Engineer: The target is ferredoxin: MEQNFNVTIRLNGKTQTFSCSSDQTIISGAESAGIELPSSCCAGLCTTCAARLSEGKIDQPDAMGIKPELQDEGYVLLCVAYPRSDLSIEAGQEDALYEAQFGQYQK

The starting minibinder is: SRHLSAAALARFREALEDVYRAMFRRYGDIILEVAREGDPRRLRRVVRAAAREFRKNFRRFAREEAEILLSQ

In silico complex, binder last:
């Protein structure tokens, strides 16, 4: 059964809230509400739409661009993530995700 | 320093080799997993996307390491 959830997103110091269906991606819900978020048209590998979930539950079976361990830490790809509850999300986390995945190799 | 030390150059090379190997393994594993699904159109899309992401991330990493190297 389709449900609608309230999604609160923080980006660049601005907080916005919109309604998102359980059957649509978070990016699609934001677009429908006129909210612009970092995104790219890729099949779950591009990390441009990376975000961090602080509250709530999502489902992102195609989030191939995030290691499973980092998904457990709350990293989300908004372009392939579906809401499963009301959400609180920090958008614009591509740099943080990059550091979490590759920073250990820097010398 | 008046010139780049052998130790600094060795660390630079090691960083690039290590991250390249990690990226190659990761994107390769993704491609293989998708290949097992047997859908040629999805496989082609995933290969293209993985190659693009590999290039983007390695280029960024290499630039950052070069900045570190040249700042010593």
């Amino acid at each position: 059964m389709e449900q609608n959830f309230n999604v609160t997103i923080r980006l660049n110091g601005k907080t916005q809230t919109f309604s998102c269906s359980s059957d649509q991606t978070i990016i699609s819900g934001a677009e429908s509400a006129g909210i612009e978020l970092p995104s790219s048209c890729c099949a779950g590998l591009c990390t441009t739409c990376a975000a961090r979930l602080s509250e709530g539950k999502i489902d992102q079976p195609d989030a191939m661009g995030i290691k499973p361990e980092l998904q457990d830490e709350g990293y989300v790809l908004l372009c392939v993530a579906y809401p499963r509850s009301d959400l609180s999300i920090e958008a614009g986390q591509e740099d943080a995700l990059y550091e979490a995945q590759f920073g250990q190799y820097q010398k | 320093s008046r010139h780049l030390s052998a130790a600094a150059l060795a660390r630079f090379r090691e960083a690039l080799e290590d991250v390249y190997r990690a990226m190659f393994r990761r994107y390769g594993d993704i491609i293989l997993e998708v290949a097992r699904e047997g859908d040629p159109r999805r496989l082609r899309r995933v290969v293209r996307a993985a190659a693009r992401e590999f290039r983007k991330n390695f280029r960024r990493f290499a630039r950052e390491e070069a900045e570190i190297l040249l700042s010593q």

Analyst: All structures and binding outcomes here are computed, not measured.

Engineer: The first candidate carries A15S, E65Q and I68R. Binder Ala15 rests against target Lys107, Glu65 touches target Gln106 and hydrogen-bonds to Lys107's backbone, and Ile68 grazes Lys107. Which way would binding move?

Analyst: Upward, the predictions say, so all three mutations carry forward. Ser15 keeps the Lys107 contact and adds a hydrogen bond to target Tyr105's backbone. Gln65 loses its backbone bond, binder Glu64 loses a bond to Gln106, and Arg68 only skims the target. The serine hydroxyl may explain the gain, though its effect isn't isolated.

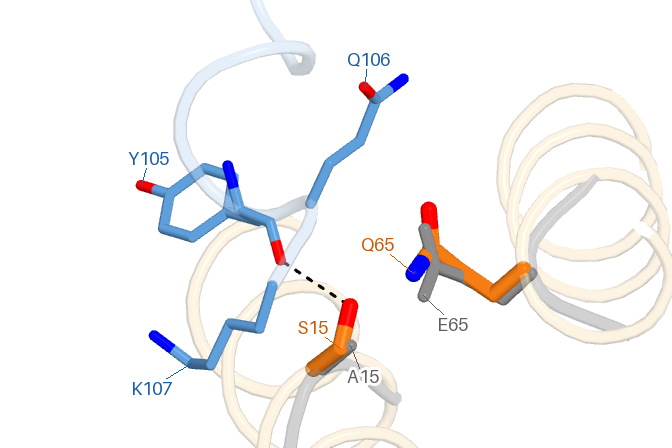
A15S and E65Q near target Tyr105, Gln106 and Lys107, with old side chains gray, new ones orange and target residues blue. The close-ups each come from a single predicted structure, whose polar contacts are dashed; the text follows the consensus of the predictions, so the two can differ.

Engineer: Next come I30L, R45L and R60M. Ile30 touches target Leu45 and Met64, binder Arg45 has no stable partner, and Arg60 salt-bridges target Asp95 while lying against Tyr98. How would you classify the effect?

Analyst: Predicted binding is greatly decreased. Leu30 loses target Leu45, and uncharged Met60 keeps Tyr98 but forfeits the salt bridge. Either loss could matter.

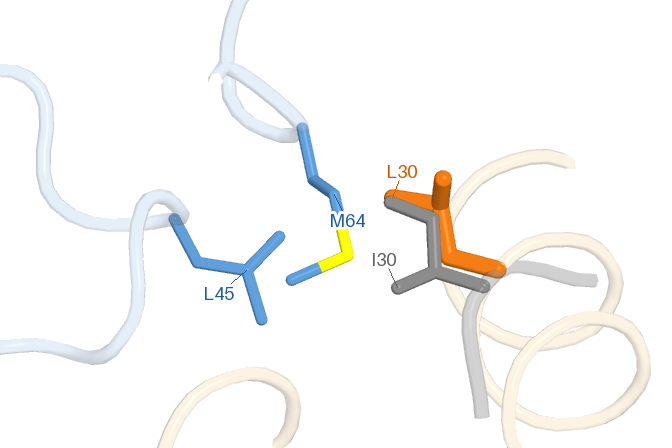
I30L beside target Leu45 and Met64.

Engineer: Take D18Y, R60Y and E64R, again replacing the partner of target Asp95. Asp18 touches target Tyr105 and pairs with Lys107, while Glu64 hydrogen-bonds to target Tyr98 near the like-charged Glu99. Does binding improve on the best design so far?

Analyst: No, modelled binding declines sharply. Arg64 pairs with Glu99 and bonds to target Gln106, but neither tyrosine can form a salt bridge, and binder Ser15 loses its contacts. The new charge pair apparently cannot compensate.

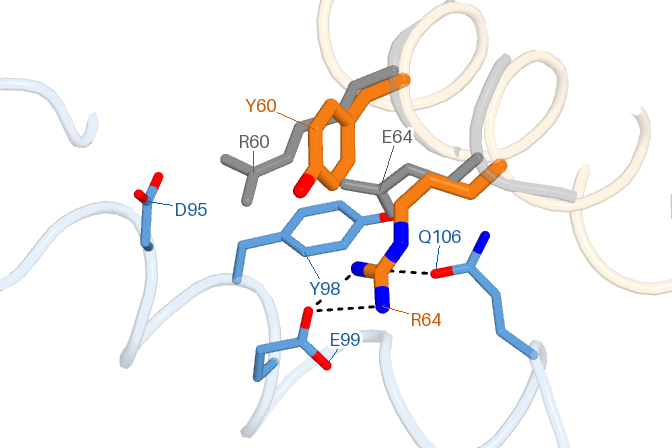
E64R and R60Y with target Asp95, Tyr98, Glu99 and Gln106.

Engineer: E14D, R60Y and E64Q alter Glu14, which touches target Lys107, and two residues resting on target Tyr98. Keep, cut or indifferent?

Analyst: Cut; predicted binding is far worse. Tyr60 keeps Tyr98 but loses target Asp95, Asp14 and Gln64 hardly reach the target, and binder Phe61 loses its backbone bond to Tyr98. The hold on this target helix probably loosens.

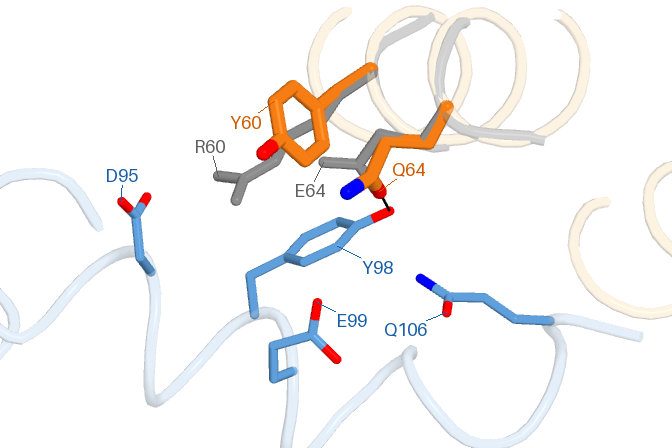
E64Q and R60Y with target Asp95, Tyr98, Glu99 and Gln106.

Engineer: Consider E14D, S15P and E53Q. Glu14 and Ser15 touch target Lys107, Ser15 bonds to target Tyr105, and Glu53 lies against target Leu45 and Cys46. Is association less stable?

Analyst: No, computed stability is about the same, and the mutations aren't adopted. Gln53 adds a hydrogen bond to target Thr47, while Asp14 disengages, Pro15 loses serine's bond and binder Asp18 loses its salt bridge. Gains and losses may cancel.

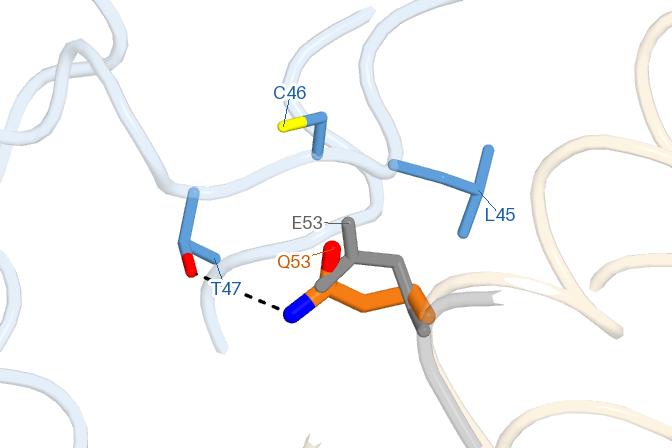
E53Q beside target Leu45, Cys46 and Thr47.

Engineer: Now R26M, I30L and V46Y. Arg26 bonds to target Met64's backbone and touches Lys67. Ile30 contacts target Leu45 and Met64, which binder Val46 only brushes. Is affinity gained or lost?

Analyst: It loses predicted affinity. Met26 meets target Gly65 and Phe102, and Tyr46 reaches Leu45. However, binder Leu30 and Ala49 lose Leu45, and binder Arg42 loses a salt bridge to target Asp62. Disturbed packing around Leu45 is a plausible cause.

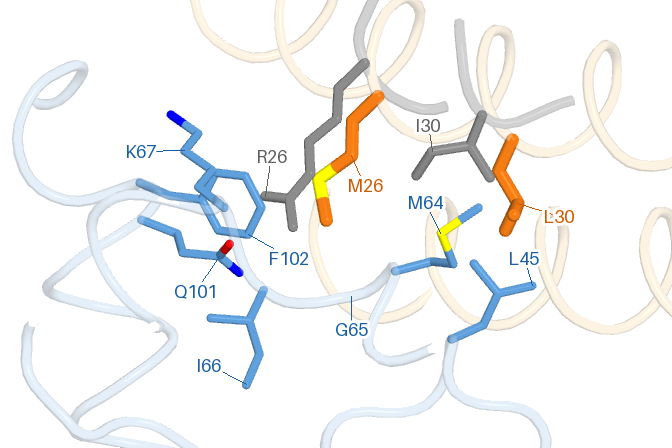
R26M and I30L near target Leu45, Met64, Gly65, Lys67 and Phe102.

Engineer: S15V and R52K replace residues that hydrogen-bond to the target's Tyr105 backbone and Ser40, respectively. If the best design so far acquires both, where does binding go?

Analyst: Downward, by prediction. Both bonds disappear, though Val15 still touches target Lys107. The Pro15 candidate lacks the serine bond without declining, so valine's branched shape or the loss of Arg52 may matter more.

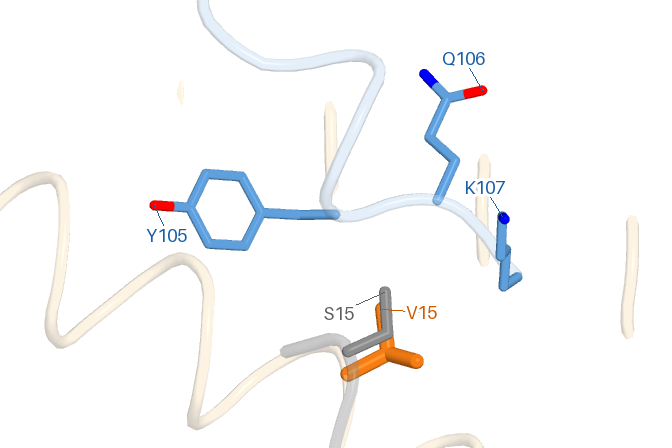
S15V beside target Tyr105, Gln106 and Lys107.

Engineer: Classify D18E, I30L and K56S. Asp18 pairs with target Lys107, Ile30 covers target Leu45 and Met64, and Lys56 salt-bridges target Glu94.

Analyst: Expected binding is strongly decreased. Glu18 preserves aspartate's contacts, which points toward the other mutations: short, neutral Ser56 loses Glu94, and Leu30 again misses Leu45.

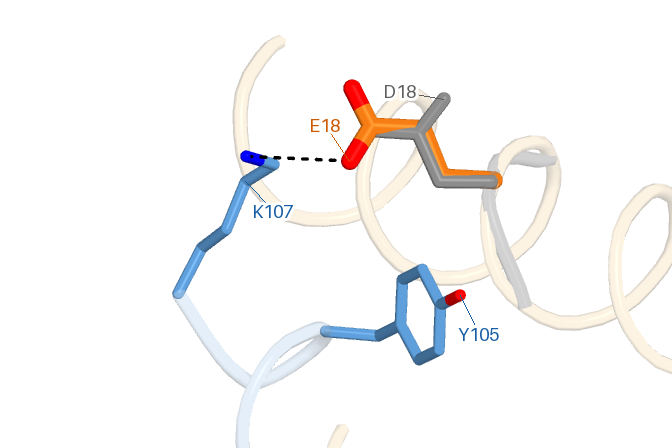
D18E with target Tyr105 and Lys107.

Engineer: What about V19R, A22E and F61W? All three original residues lie against target Tyr105, with Val19 also on target Phe102 and Phe61 on target Tyr98 and Gln106. Is binding improved?

Analyst: No, predicted binding falls steeply. The binder cannot be placed reliably, so its new contacts are unknown. Two charges and a larger ring may be too much for this aromatic surface.

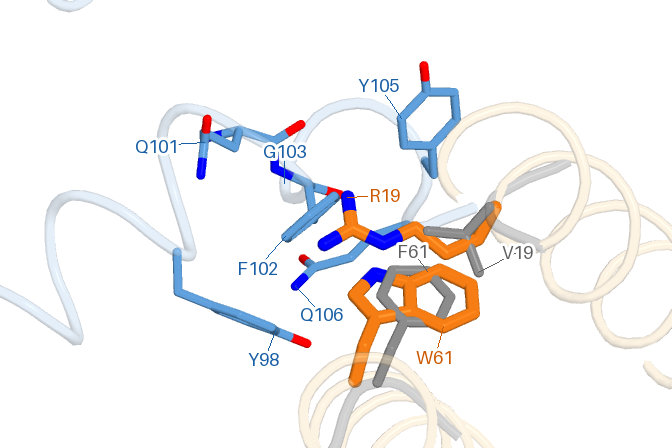
F61W and V19R laid onto the earlier design's pose, near target Tyr98, Phe102, Tyr105 and Gln106.

Engineer: Give me a call on A6P and R26F. Ala6 has no lasting target contact, while Arg26 bonds to target Met64's backbone and touches Lys67.

Analyst: Keep; modelled binding improves, making this the best design so far. Phe26 gives up the hydrogen bond and settles against target Gly65 and Lys67. A flat ring plausibly suits glycine's exposed backbone and lysine's hydrocarbon stem. Pro6 stays off the interface, though an indirect contribution is possible.

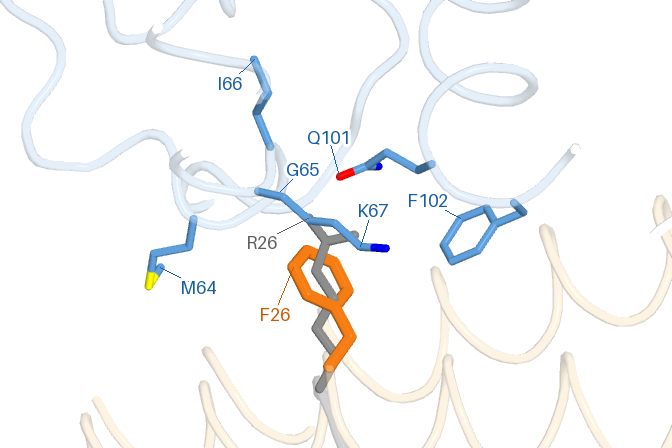
R26F near target Met64, Gly65 and Lys67.

Engineer: S15N, R60W and F61M replace the serine bonded to target Tyr105, the arginine paired with target Asp95, and the ring against target Tyr105 and Gln106. Do they destabilize association?

Analyst: Yes, it is predicted to be much less stable. Asn15 bonds to target Lys107's backbone instead, Trp60 offers Asp95 a neutral hydrogen bond, and Met61 leaves Tyr105 for target Phe102 and Gly103. Binder Glu64 also loses target Tyr98. The new contacts seem poor substitutes for charge pairing and aromatic packing.

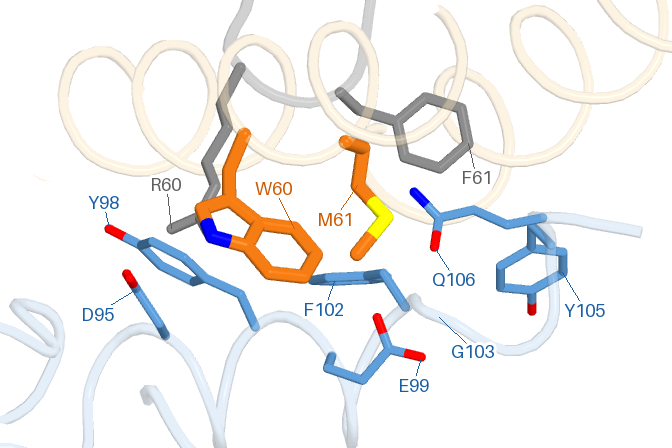
F61M and R60W among target Asp95, Tyr98, Phe102 and Tyr105.

Engineer: Next are V19F, F26E and I30V. On the target, Val19 touches Phe102 and Tyr105, Phe26 touches Gly65 and Lys67, and Ile30 touches Leu45 and Met64. Does this candidate gain or lose affinity?

Analyst: It loses a great deal of computed affinity. Phe19 keeps the same partners, but Glu26 scarcely reaches Lys67 despite the opposite charge, and Val30 loses Leu45. Reduced nonpolar contact with these loops is the likely cost.

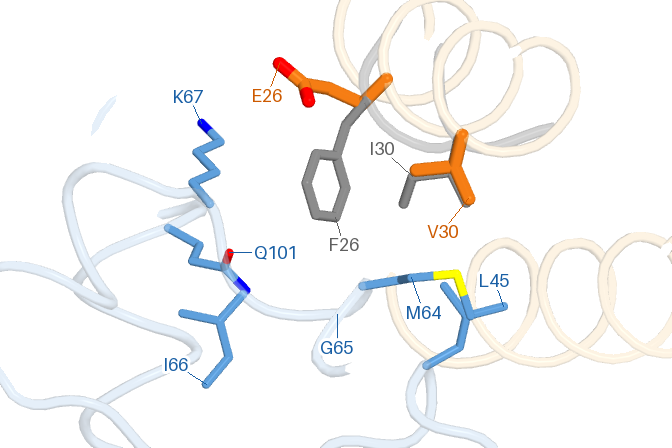
F26E and I30V near target Leu45, Met64, Gly65 and Lys67.

Engineer: Suppose the best design so far acquires V19A and E33A. Val19 sits against target Phe102 and Tyr105, and Glu33 has no regular partner. Which way would binding move?

Analyst: Probably nowhere; the prediction is flat, and neither mutation carries forward. Ala19 only grazes Tyr105, suggesting that valine's contacts are dispensable.

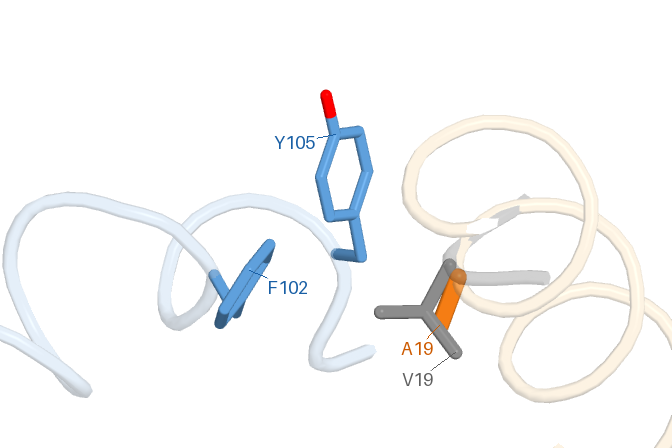
V19A beside target Phe102 and Tyr105.

Engineer: How do you classify R11H, A22K and A50S? Arg11 touches target Lys107, Ala22 rests on target Tyr105, and Ala50 brushes target Leu45.

Analyst: Predicted binding is greatly decreased. Each new residue keeps its partner, so those contacts don't explain it. Binder Ser15 loses its Tyr105 bond and Val19 loses target Phe102, perhaps because the long Lys22 shifts the fit.

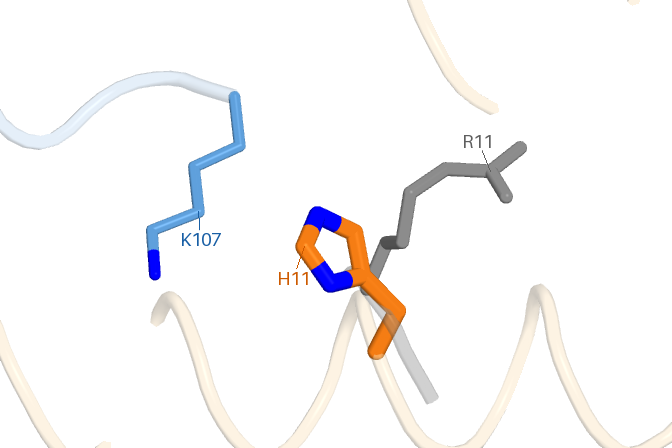
R11H beside target Lys107.

Engineer: S15R, A22V and K56G change two residues contacting target Tyr105 and the lysine paired with target Glu94. Does this version bind better?

Analyst: No, expected binding drops heavily. Arg15 makes only glancing contact, Val22 still touches Tyr105, and Gly56 loses the salt bridge. That loss may combine with crowding near Tyr105 and glycine's tendency to weaken helices.

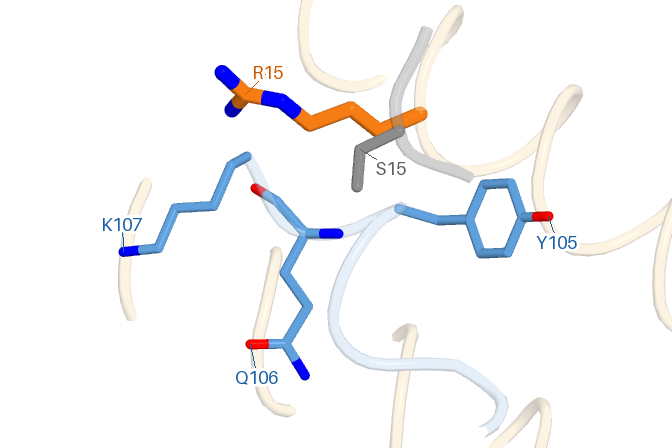
S15R near target Tyr105, Gln106 and Lys107.

Engineer: Keep or cut V46F, N57F and E64M? Val46 skims target Leu45 and Met64, Asn57 touches target Tyr98 and Phe102, and Glu64 hydrogen-bonds to target Tyr98 and Gln106.

Analyst: Cut; modelled binding is far weaker. Phe46 engages target Ala43, Leu45 and Met64, but Phe57 loses Phe102 and Met64 disengages. Added hydrophobic bulk apparently cannot replace those interactions.

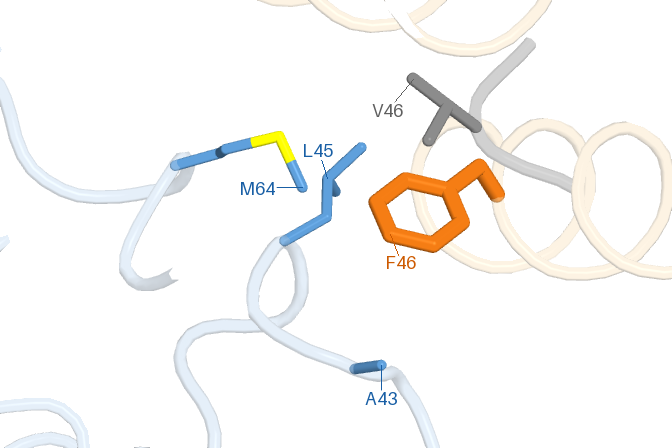
V46F with target Ala43, Leu45 and Met64.

Engineer: Which design is best overall?

Analyst: The one carrying A6P, A15S, R26F, E65Q and I68R, which has a confidently modelled interface and better predicted binding than the start: SRHLSPAALARFRESLEDVYRAMFRFYGDIILEVAREGDPRRLRRVVRAAAREFRKNFRRFAREQAERLLSQ

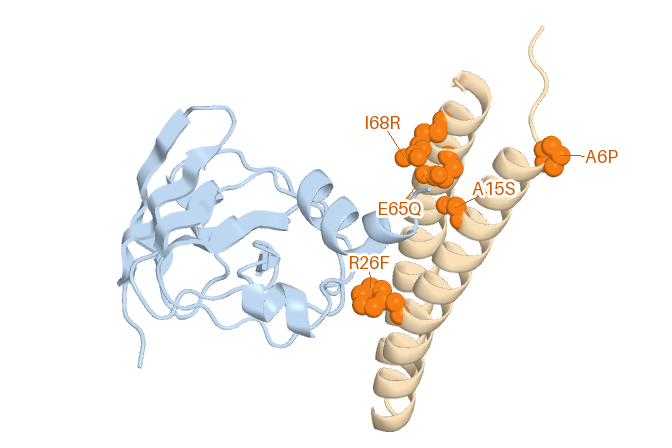
The final complex, with the target pale blue, the binder pale orange and side chains that differ from the start as orange spheres.

Engineer: What does this target want from a binder?

Analyst: The mutations come in groups, so individual roles are inferred. On the binder's first helix, the predictions favor a small hydrogen-bonding Ser15 and compact Ala22 at target Tyr105, aromatic Phe26 against target Gly65 and Lys67, and Ile30 spanning target Leu45 and Met64. On the second, they favor positive Lys56 and Arg60 opposite target Glu94 and Asp95, with polar Asn57, aromatic Phe61 and hydrogen-bonding Glu64 around target Tyr98.

Binder positions 19 and 53 appear to tolerate alanine and glutamine, respectively. The predictions disfavor removing the positive charge at 56 or 60, putting leucine or valine at 30, and placing charged side chains at 19 or 22 against the target's aromatic rings.